# Designing a minibinder against adenosylmethionine decarboxylase

The target is adenosylmethionine decarboxylase from Zavarzinia, an enzyme of polyamine synthesis. The site spans a helix bearing both charged and nonpolar side chains, the following loop and a strand.

Target sequence: MNDQFRPSLHLLADFWDGGPLDDVALMERALVEATAACGARLLHLKLHDFGAGGGITGFALLAESHISAHSWPELGLLAVDVFVCGQSEADKALAVFRRLYRPARESVIRALRGMDPA

Starting 79-residue minibinder: SKLAKKLGISPGSIKTLTEKEGREVGQIALSEVKDEKIREESRKNIEEAIKKGELKLLETEDYYVLYSKKVIIPISLDN

Structure prediction before any mutation:
Amino acid sequence: MNDQFRPSLHLLADFWDGGPLDDVALMERALVEATAACGARLLHLKLHDFGAGGGITGFALLAESHISAHSWPELGLLAVDVFVCGQSEADKALAVFRRLYRPARESVIRALRGMDPA
Amino acid sequence: SKLAKKLGISPGSIKTLTEKEGREVGQIALSEVKDEKIREESRKNIEEAIKKGELKLLETEDYYVLYSKKVIIPISLDN
């Protein structure tokens, strides 16, 4: 039995009408807190603020996974990807974004990755 | 918490640490890292961030987070 690999959980979340969506410090905090909450090891953190109402893109590159977010202030949308090992760890990471952004509504897709079809 | 009052931060705030603060908080953070290989990599990344003036501390309701572009280490609020 090979126990070195476990399927990872990919959460694809659309958070609507939360905010503020043009605040780069808030997204940095969310990525940092989410990474810490799920216990993942950070390799690189990068944010890009498009400015002038253009939103923010942020990416936390993790040892075997990632957490990312993209905001569209003009749409009221924050799109969050959480791809980490362990379902409770992924849920903890997403919960940080939910708490900090307080969206009015959300939709979440949950996909297991690494499930051998054979 | 003691570290928050010493550094003048509050829950939800982020502070860029001075070199002196970074060395002090960095040693506390490194004591939380059990894996020797990860701890040594973290020490290198912390020193790099100090030199660039990019080492930051965040206080959450549950813990502190020492971080830069290349390292994130939670620290107990007991500090």

All structures and binding effects here come from computation, not experiment. Each variant is built on the current lead, initially the starting design, and its substitutions are kept only if it does better. Residues belong to the binder unless marked as the target's.

## Valine in place of Ile14 and Ile72, proline in place of Lys70

Ile72 nestles against target Val32, Thr35, Ala36 and Leu42, while Ile14 and Lys70 make only glancing contact. Is this variant a stronger predicted binder? No, far weaker, with no reliable binding position. A smaller side chain at 72 or a stiffened loop at 70 could be responsible.

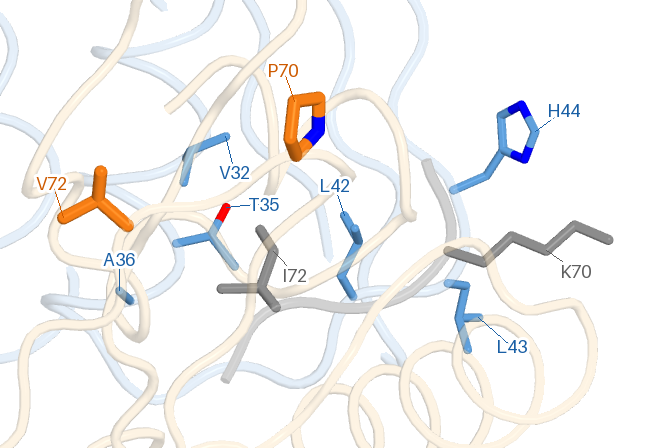
Valine 72 and proline 70 overlaid on the earlier pose near target Val32 and His44, with old side chains gray, new ones orange and target residues blue. Each close-up shows one of several predicted models, with close polar atoms joined by dashes; the description keeps to bonds found in a majority of the models.

## Glutamate in place of Gly12, valine in place of Ile14, proline in place of Glu41

Gly12's backbone hydrogen-bonds to target Arg29, which Ile14 grazes, and Glu41 forms a salt bridge with target Arg41. Should predicted binding rise or fall? It falls steeply, leaving no convincing complex. Proline may disrupt its helix, or position 12 may lack room for a side chain.

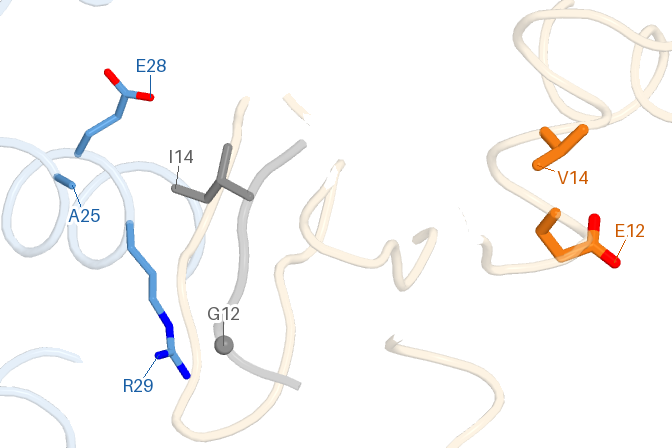
Valine 14 and glutamate 12 overlaid on the earlier pose near target Arg29.

## Tyrosine in place of Leu58 and Thr60, arginine in place of Ile72

Strand residue Leu58 rests on target Arg29 and Glu33, loop residue Thr60 on that same glutamate, and Ile72 on the nonpolar patch. Where does this variant stand in predicted binding? Far behind, with no dependable placement. Burying arginine's charge is probably costly, and the tyrosines may crowd the target helix.

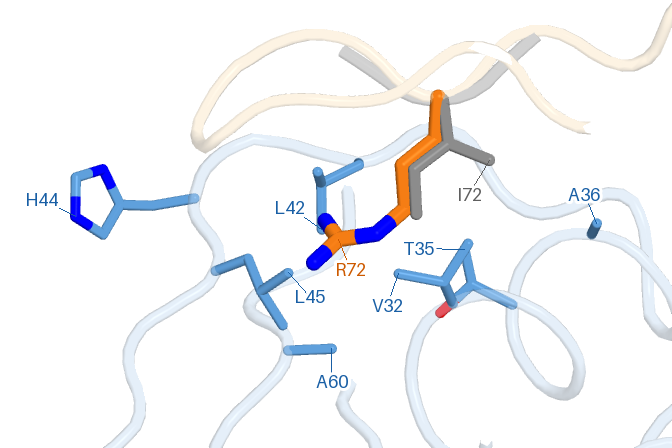
Arginine 72 overlaid on the earlier pose near target Val32 and Leu42.

## Asparagine in place of Leu58, arginine in place of Tyr67, leucine in place of Val71

Like Leu58, Tyr67 faces the target helix from a strand, covering target Val32 and hydrogen-bonding to target Glu28. Val71 brushes target Leu42. Does modelled binding weaken or strengthen? It weakens greatly, and no clear complex emerges. Losing nonpolar cover at 58 and 67 is a plausible cause.

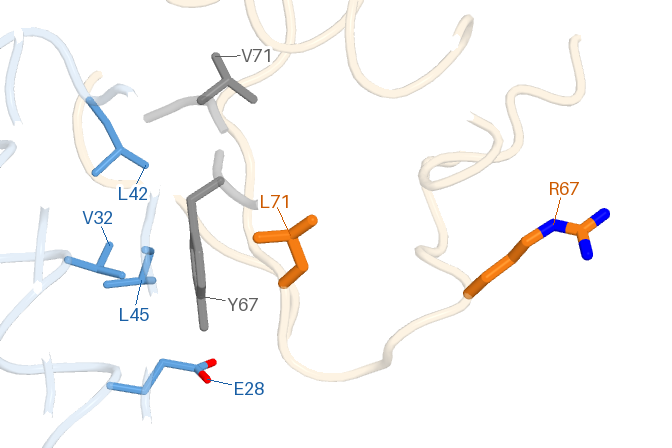
Arginine 67 and leucine 71 overlaid on the earlier pose near target Glu28 and Leu42.

## Glutamate in place of Ile38, serine in place of Lys69, tyrosine in place of Lys70

Helix residue Ile38 leans on target Arg41. In a loop, Lys69 bonds backbone to backbone with target Leu45, while Lys70 skims target Leu42, Leu43 and His44. Is this variant predicted to bind more strongly? Yes, and it becomes the current lead.

Tyr70 lies against target His44 and hydrogen-bonds to it, Ser69 keeps the backbone bond, and Glu38 only grazes target Arg41. Tyrosine's ring and hydroxyl suit a histidine partner and may explain the gain, although the three substitutions arrive together.

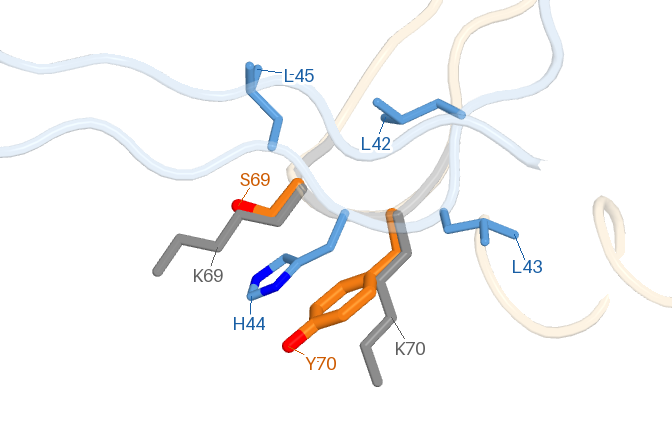
Serine 69 and tyrosine 70 beside target His44 and Leu45.

## Alanine in place of Glu41

Glu41 pairs its charge with target Arg41. Would alanine be expected to raise or lower binding? Neither. Ala41 makes no lasting contact, so the salt bridge appears dispensable, perhaps because water competes for both charges.

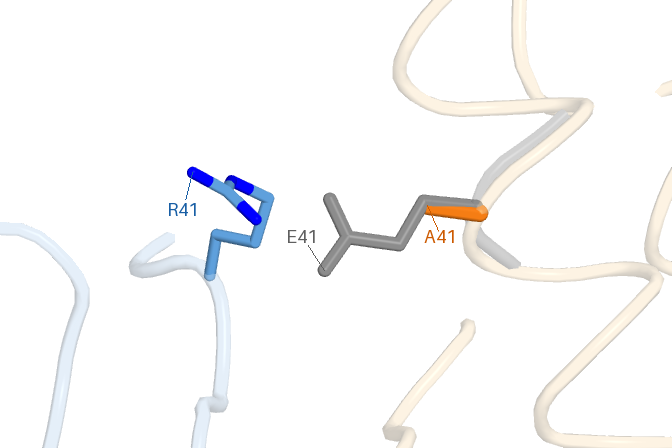
Alanine 41 near target Arg41.

## Glutamine in place of Glu38, glycine in place of Tyr63, methionine in place of Tyr70

Glu38 grazes target Arg41, loop residue Tyr63 covers target Ala36, and Tyr70 engages target His44. Where does predicted binding land? Behind the current lead. Gln38 settles against target Arg41, but Gly63 loses contact, and Met70 touches target His44 without a hydrogen bond. Either missing tyrosine could account for the decline.

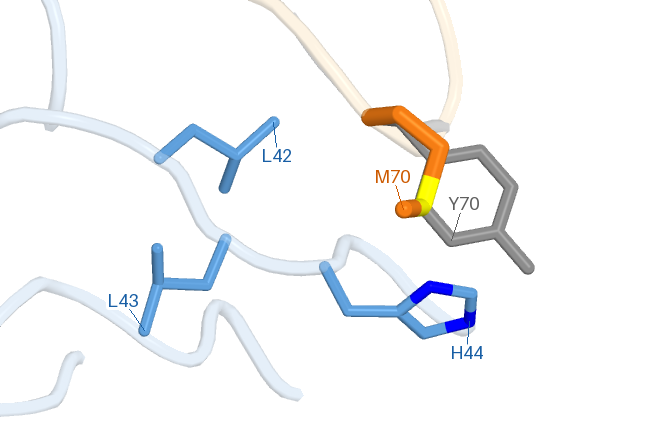
Methionine 70 beside target His44.

## Asparagine in place of Leu58

Leu58 lies across target Arg29 and Glu33. Does asparagine alone weaken or strengthen predicted binding? It weakens it severely, leaving no trustworthy arrangement. Charged side chains have nonpolar stems, which leucine probably covers better than a short polar amide can.

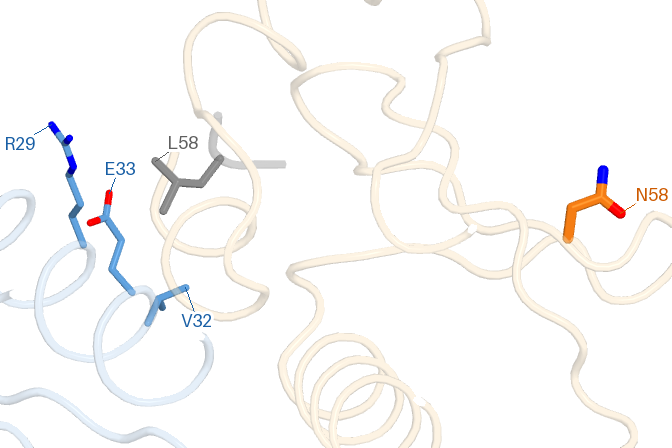
Asparagine 58 overlaid on the earlier pose near target Arg29 and Glu33.

## Methionine in place of Ile14

Ile14, on the first strand, scarcely reaches target Arg29. Is the methionine variant a stronger predicted binder? No, about equivalent. Met14 meets target Ala25, but this contact at the site's edge seems to add little.

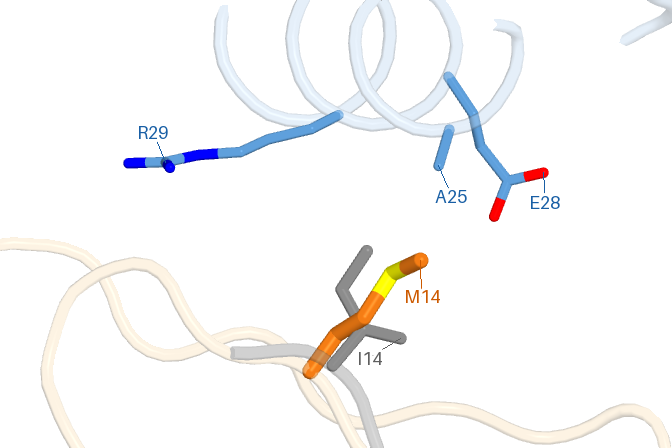
Methionine 14 near target Ala25 and Arg29.

## Methionine in place of Leu58

Would exchanging the leucine over target Arg29 and Glu33 for methionine be expected to raise or lower binding? Neither, most likely. Met58 contacts target Arg29 and Val32, suggesting that another nonpolar chain of similar size can serve.

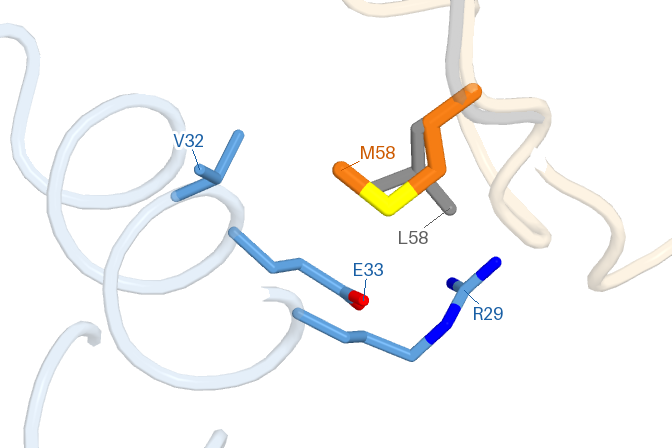
Methionine 58 beside target Arg29, Val32 and Glu33.

## Aspartate in place of Ser69

Ser69 holds target Leu45 through its backbone. Where does aspartate leave predicted binding? Level with the current lead. The bond persists, as it needs no side-chain atoms.

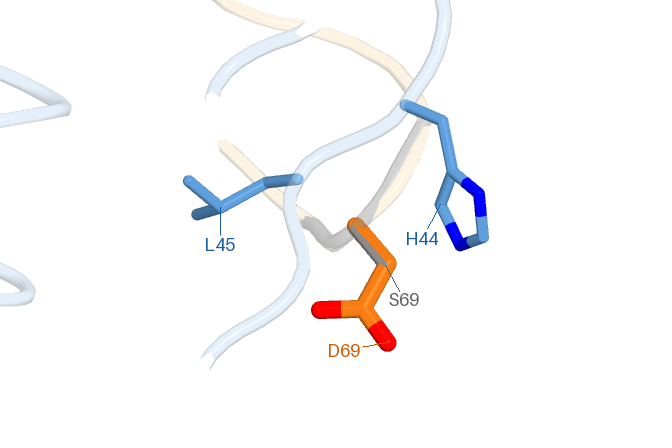
Aspartate 69 beside target His44 and Leu45.

## Tryptophan in place of Leu58, methionine in place of Ser68, tyrosine in place of Ser69

Leu58 sits on the target helix, Ser68 brushes target Leu42 and Leu45, and Ser69 bonds to the latter. Does modelled binding weaken or strengthen? It weakens sharply, with no credible docking. All three side chains grow, so crowding is plausible, though none is individually implicated.

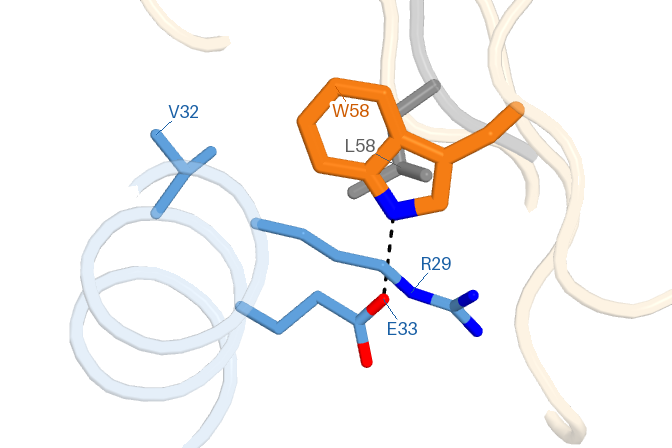
Tryptophan 58 with target Arg29, Val32 and Glu33.

## Lysine in place of Thr60

Thr60 rests against target Glu33. Is the lysine variant predicted to bind more strongly? No, far more weakly, and its placement is uncertain. Despite the opposite charges, a compact fit may matter more here than a possible salt bridge.

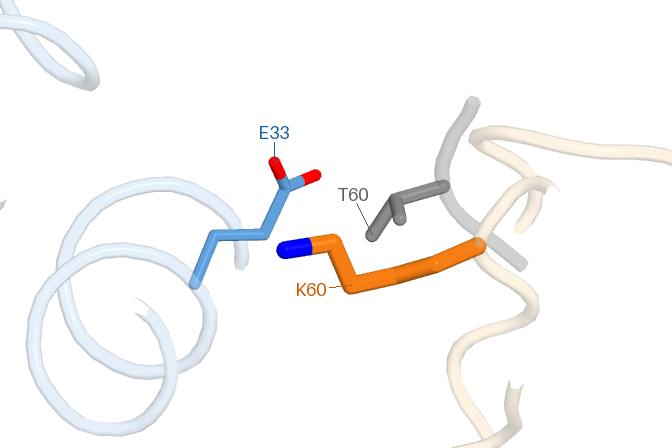
Lysine 60 with target Glu33.

## Asparagine in place of Lys56, threonine in place of Ser69, serine in place of Tyr70

Strand residue Lys56 forms a salt bridge with target Glu28, while Ser69 and Tyr70 hold target Leu45 and His44. Should predicted binding rise or fall? It falls. Thr69 keeps the backbone bond, but the salt bridge and histidine contact both vanish, and either loss could matter.

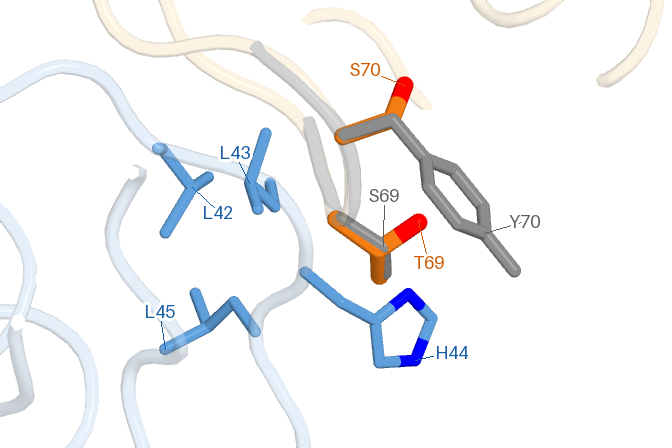
Threonine 69 and serine 70 near target His44 and Leu45.

## Phenylalanine in place of Tyr67

Tyr67 covers target Glu28 and Val32 and hydrogen-bonds to the glutamate. Where does phenylalanine stand in predicted binding? About level. The hydrogen bond goes, the ring keeps both contacts, and Ile14 settles onto target Arg29. The ring apparently matters more than its hydroxyl.

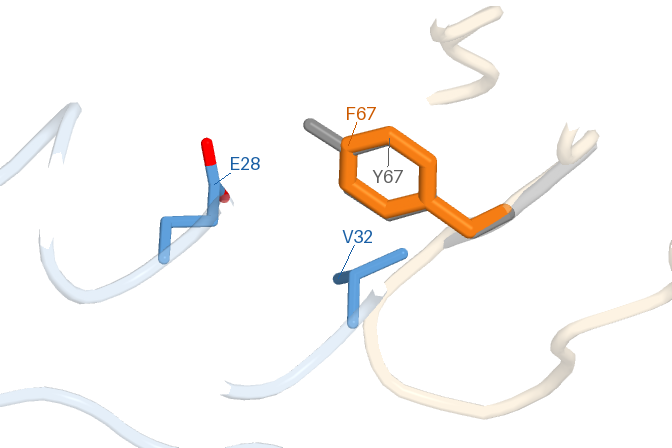
Phenylalanine 67 beside target Glu28 and Val32.

## Tryptophan in place of Gly12

Gly12, on the first strand, offers target Arg29 a backbone hydrogen bond. Does tryptophan weaken or strengthen predicted binding? It weakens it greatly. Trp12 finds no stable contact, perhaps because a side chain prevents the close approach that glycine allows.

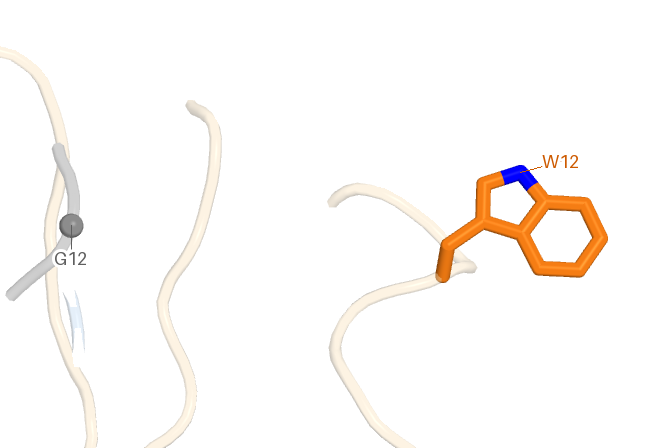
Tryptophan 12, with the old binder overlaid on the new pose and no target residue near enough to draw.

## Glycine in place of Ser69

Ser69 shares a backbone bond with target Leu45. Is the glycine variant a stronger predicted binder? No, weaker. The bond survives, Ile14 gains contact with target Arg29 and Tyr67 with target Leu45, so contacts do not explain the loss. Glycine may make the loop too flexible.

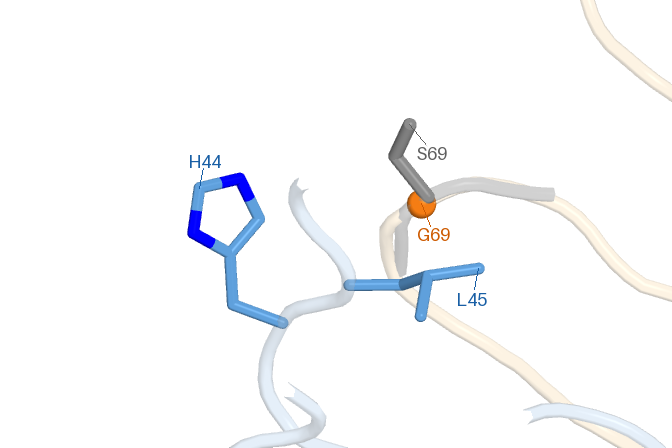
Glycine 69 beside target His44 and Leu45.

## Asparagine in place of Glu38, methionine in place of Leu58, alanine in place of Thr60

Glu38 skims target Arg41, while Leu58 and Thr60 share target Glu33. Would these substitutions be expected to raise or lower binding? Lower it, by a lot.

Met58 and Ala60 still touch the helix, and Glu59 and Glu61 newly reach target Arg29 and Arg99, respectively. However, Asn38 loses contact and Val65 leaves target Ala36, suggesting a shifted binder. Since methionine alone is tolerated, suspicion falls on the other substitutions or the combination.

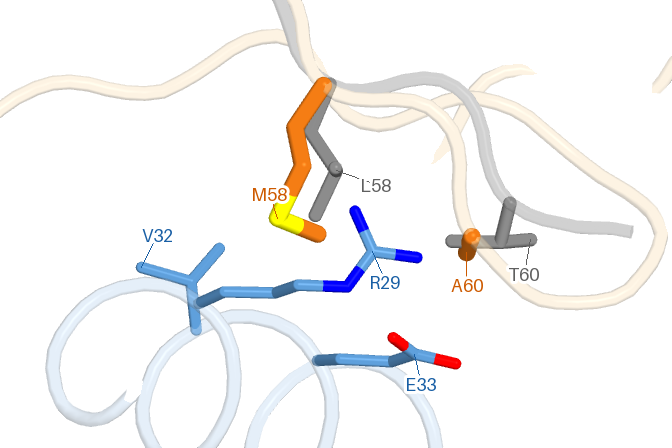
Methionine 58 and alanine 60 near target Arg29, Val32 and Glu33.

## Leucine in place of Ile72

Ile72, on the fourth strand, contacts target Val32, Thr35, Ala36 and Leu42. Where does its isomer stand in predicted binding? Ahead, becoming the current lead. Leu72 keeps all four partners, while Leu58 gains target Val32 and Tyr67 gains target Leu45. Moving the side chain's branch outward probably lets neighboring residues seat more closely.

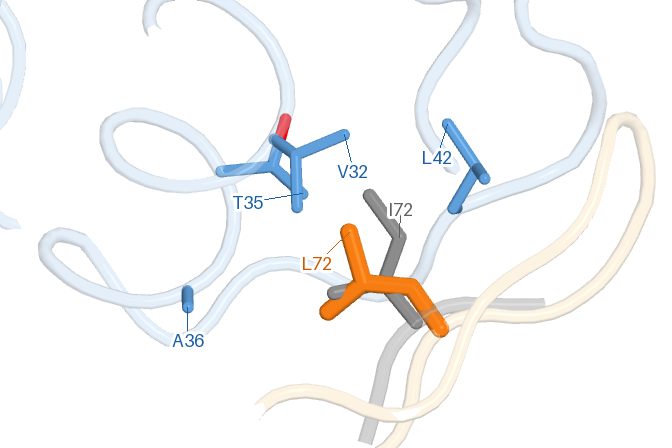
Leucine 72 against target Val32, Thr35, Ala36 and Leu42.

## What this target wants

The best design overall carries Glu38, Ser69, Tyr70 and Leu72: SKLAKKLGISPGSIKTLTEKEGREVGQIALSEVKDEKEREESRKNIEEAIKKGELKLLETEDYYVLYSSYVLIPISLDN

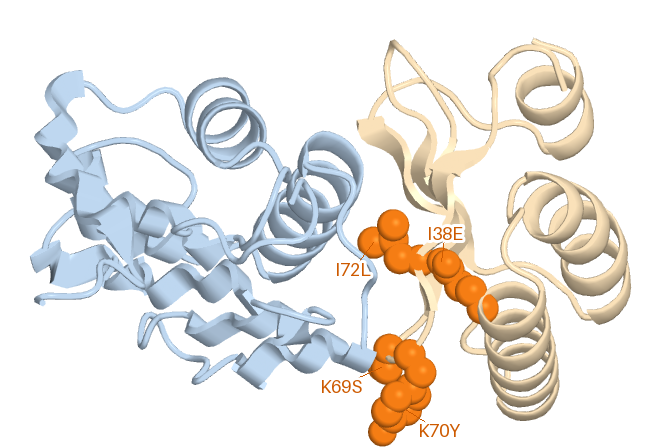
The final complex, with the target pale blue, the binder pale orange and substituted side chains as orange spheres.

The predictions favor a snug nonpolar surface around target Val32 and Ala36: leucine at 72, leucine or methionine at 58, and an aromatic ring at 67, alongside Val65 and Tyr63. At the target strand, they favor tyrosine at 70 and a backbone bond from 69, where serine and aspartate serve alike. Lys56 may be worth keeping for target Glu28, though it is never tested alone, whereas Glu41's salt bridge seems optional.

They also favor retaining Gly12 and Thr60, and avoiding bulk at 12, lysine at 60, a short polar residue at 58 and glycine at 69. Arginine at 67 or 72 and proline at 41 or 70 are suspect too, although they appear only alongside other substitutions.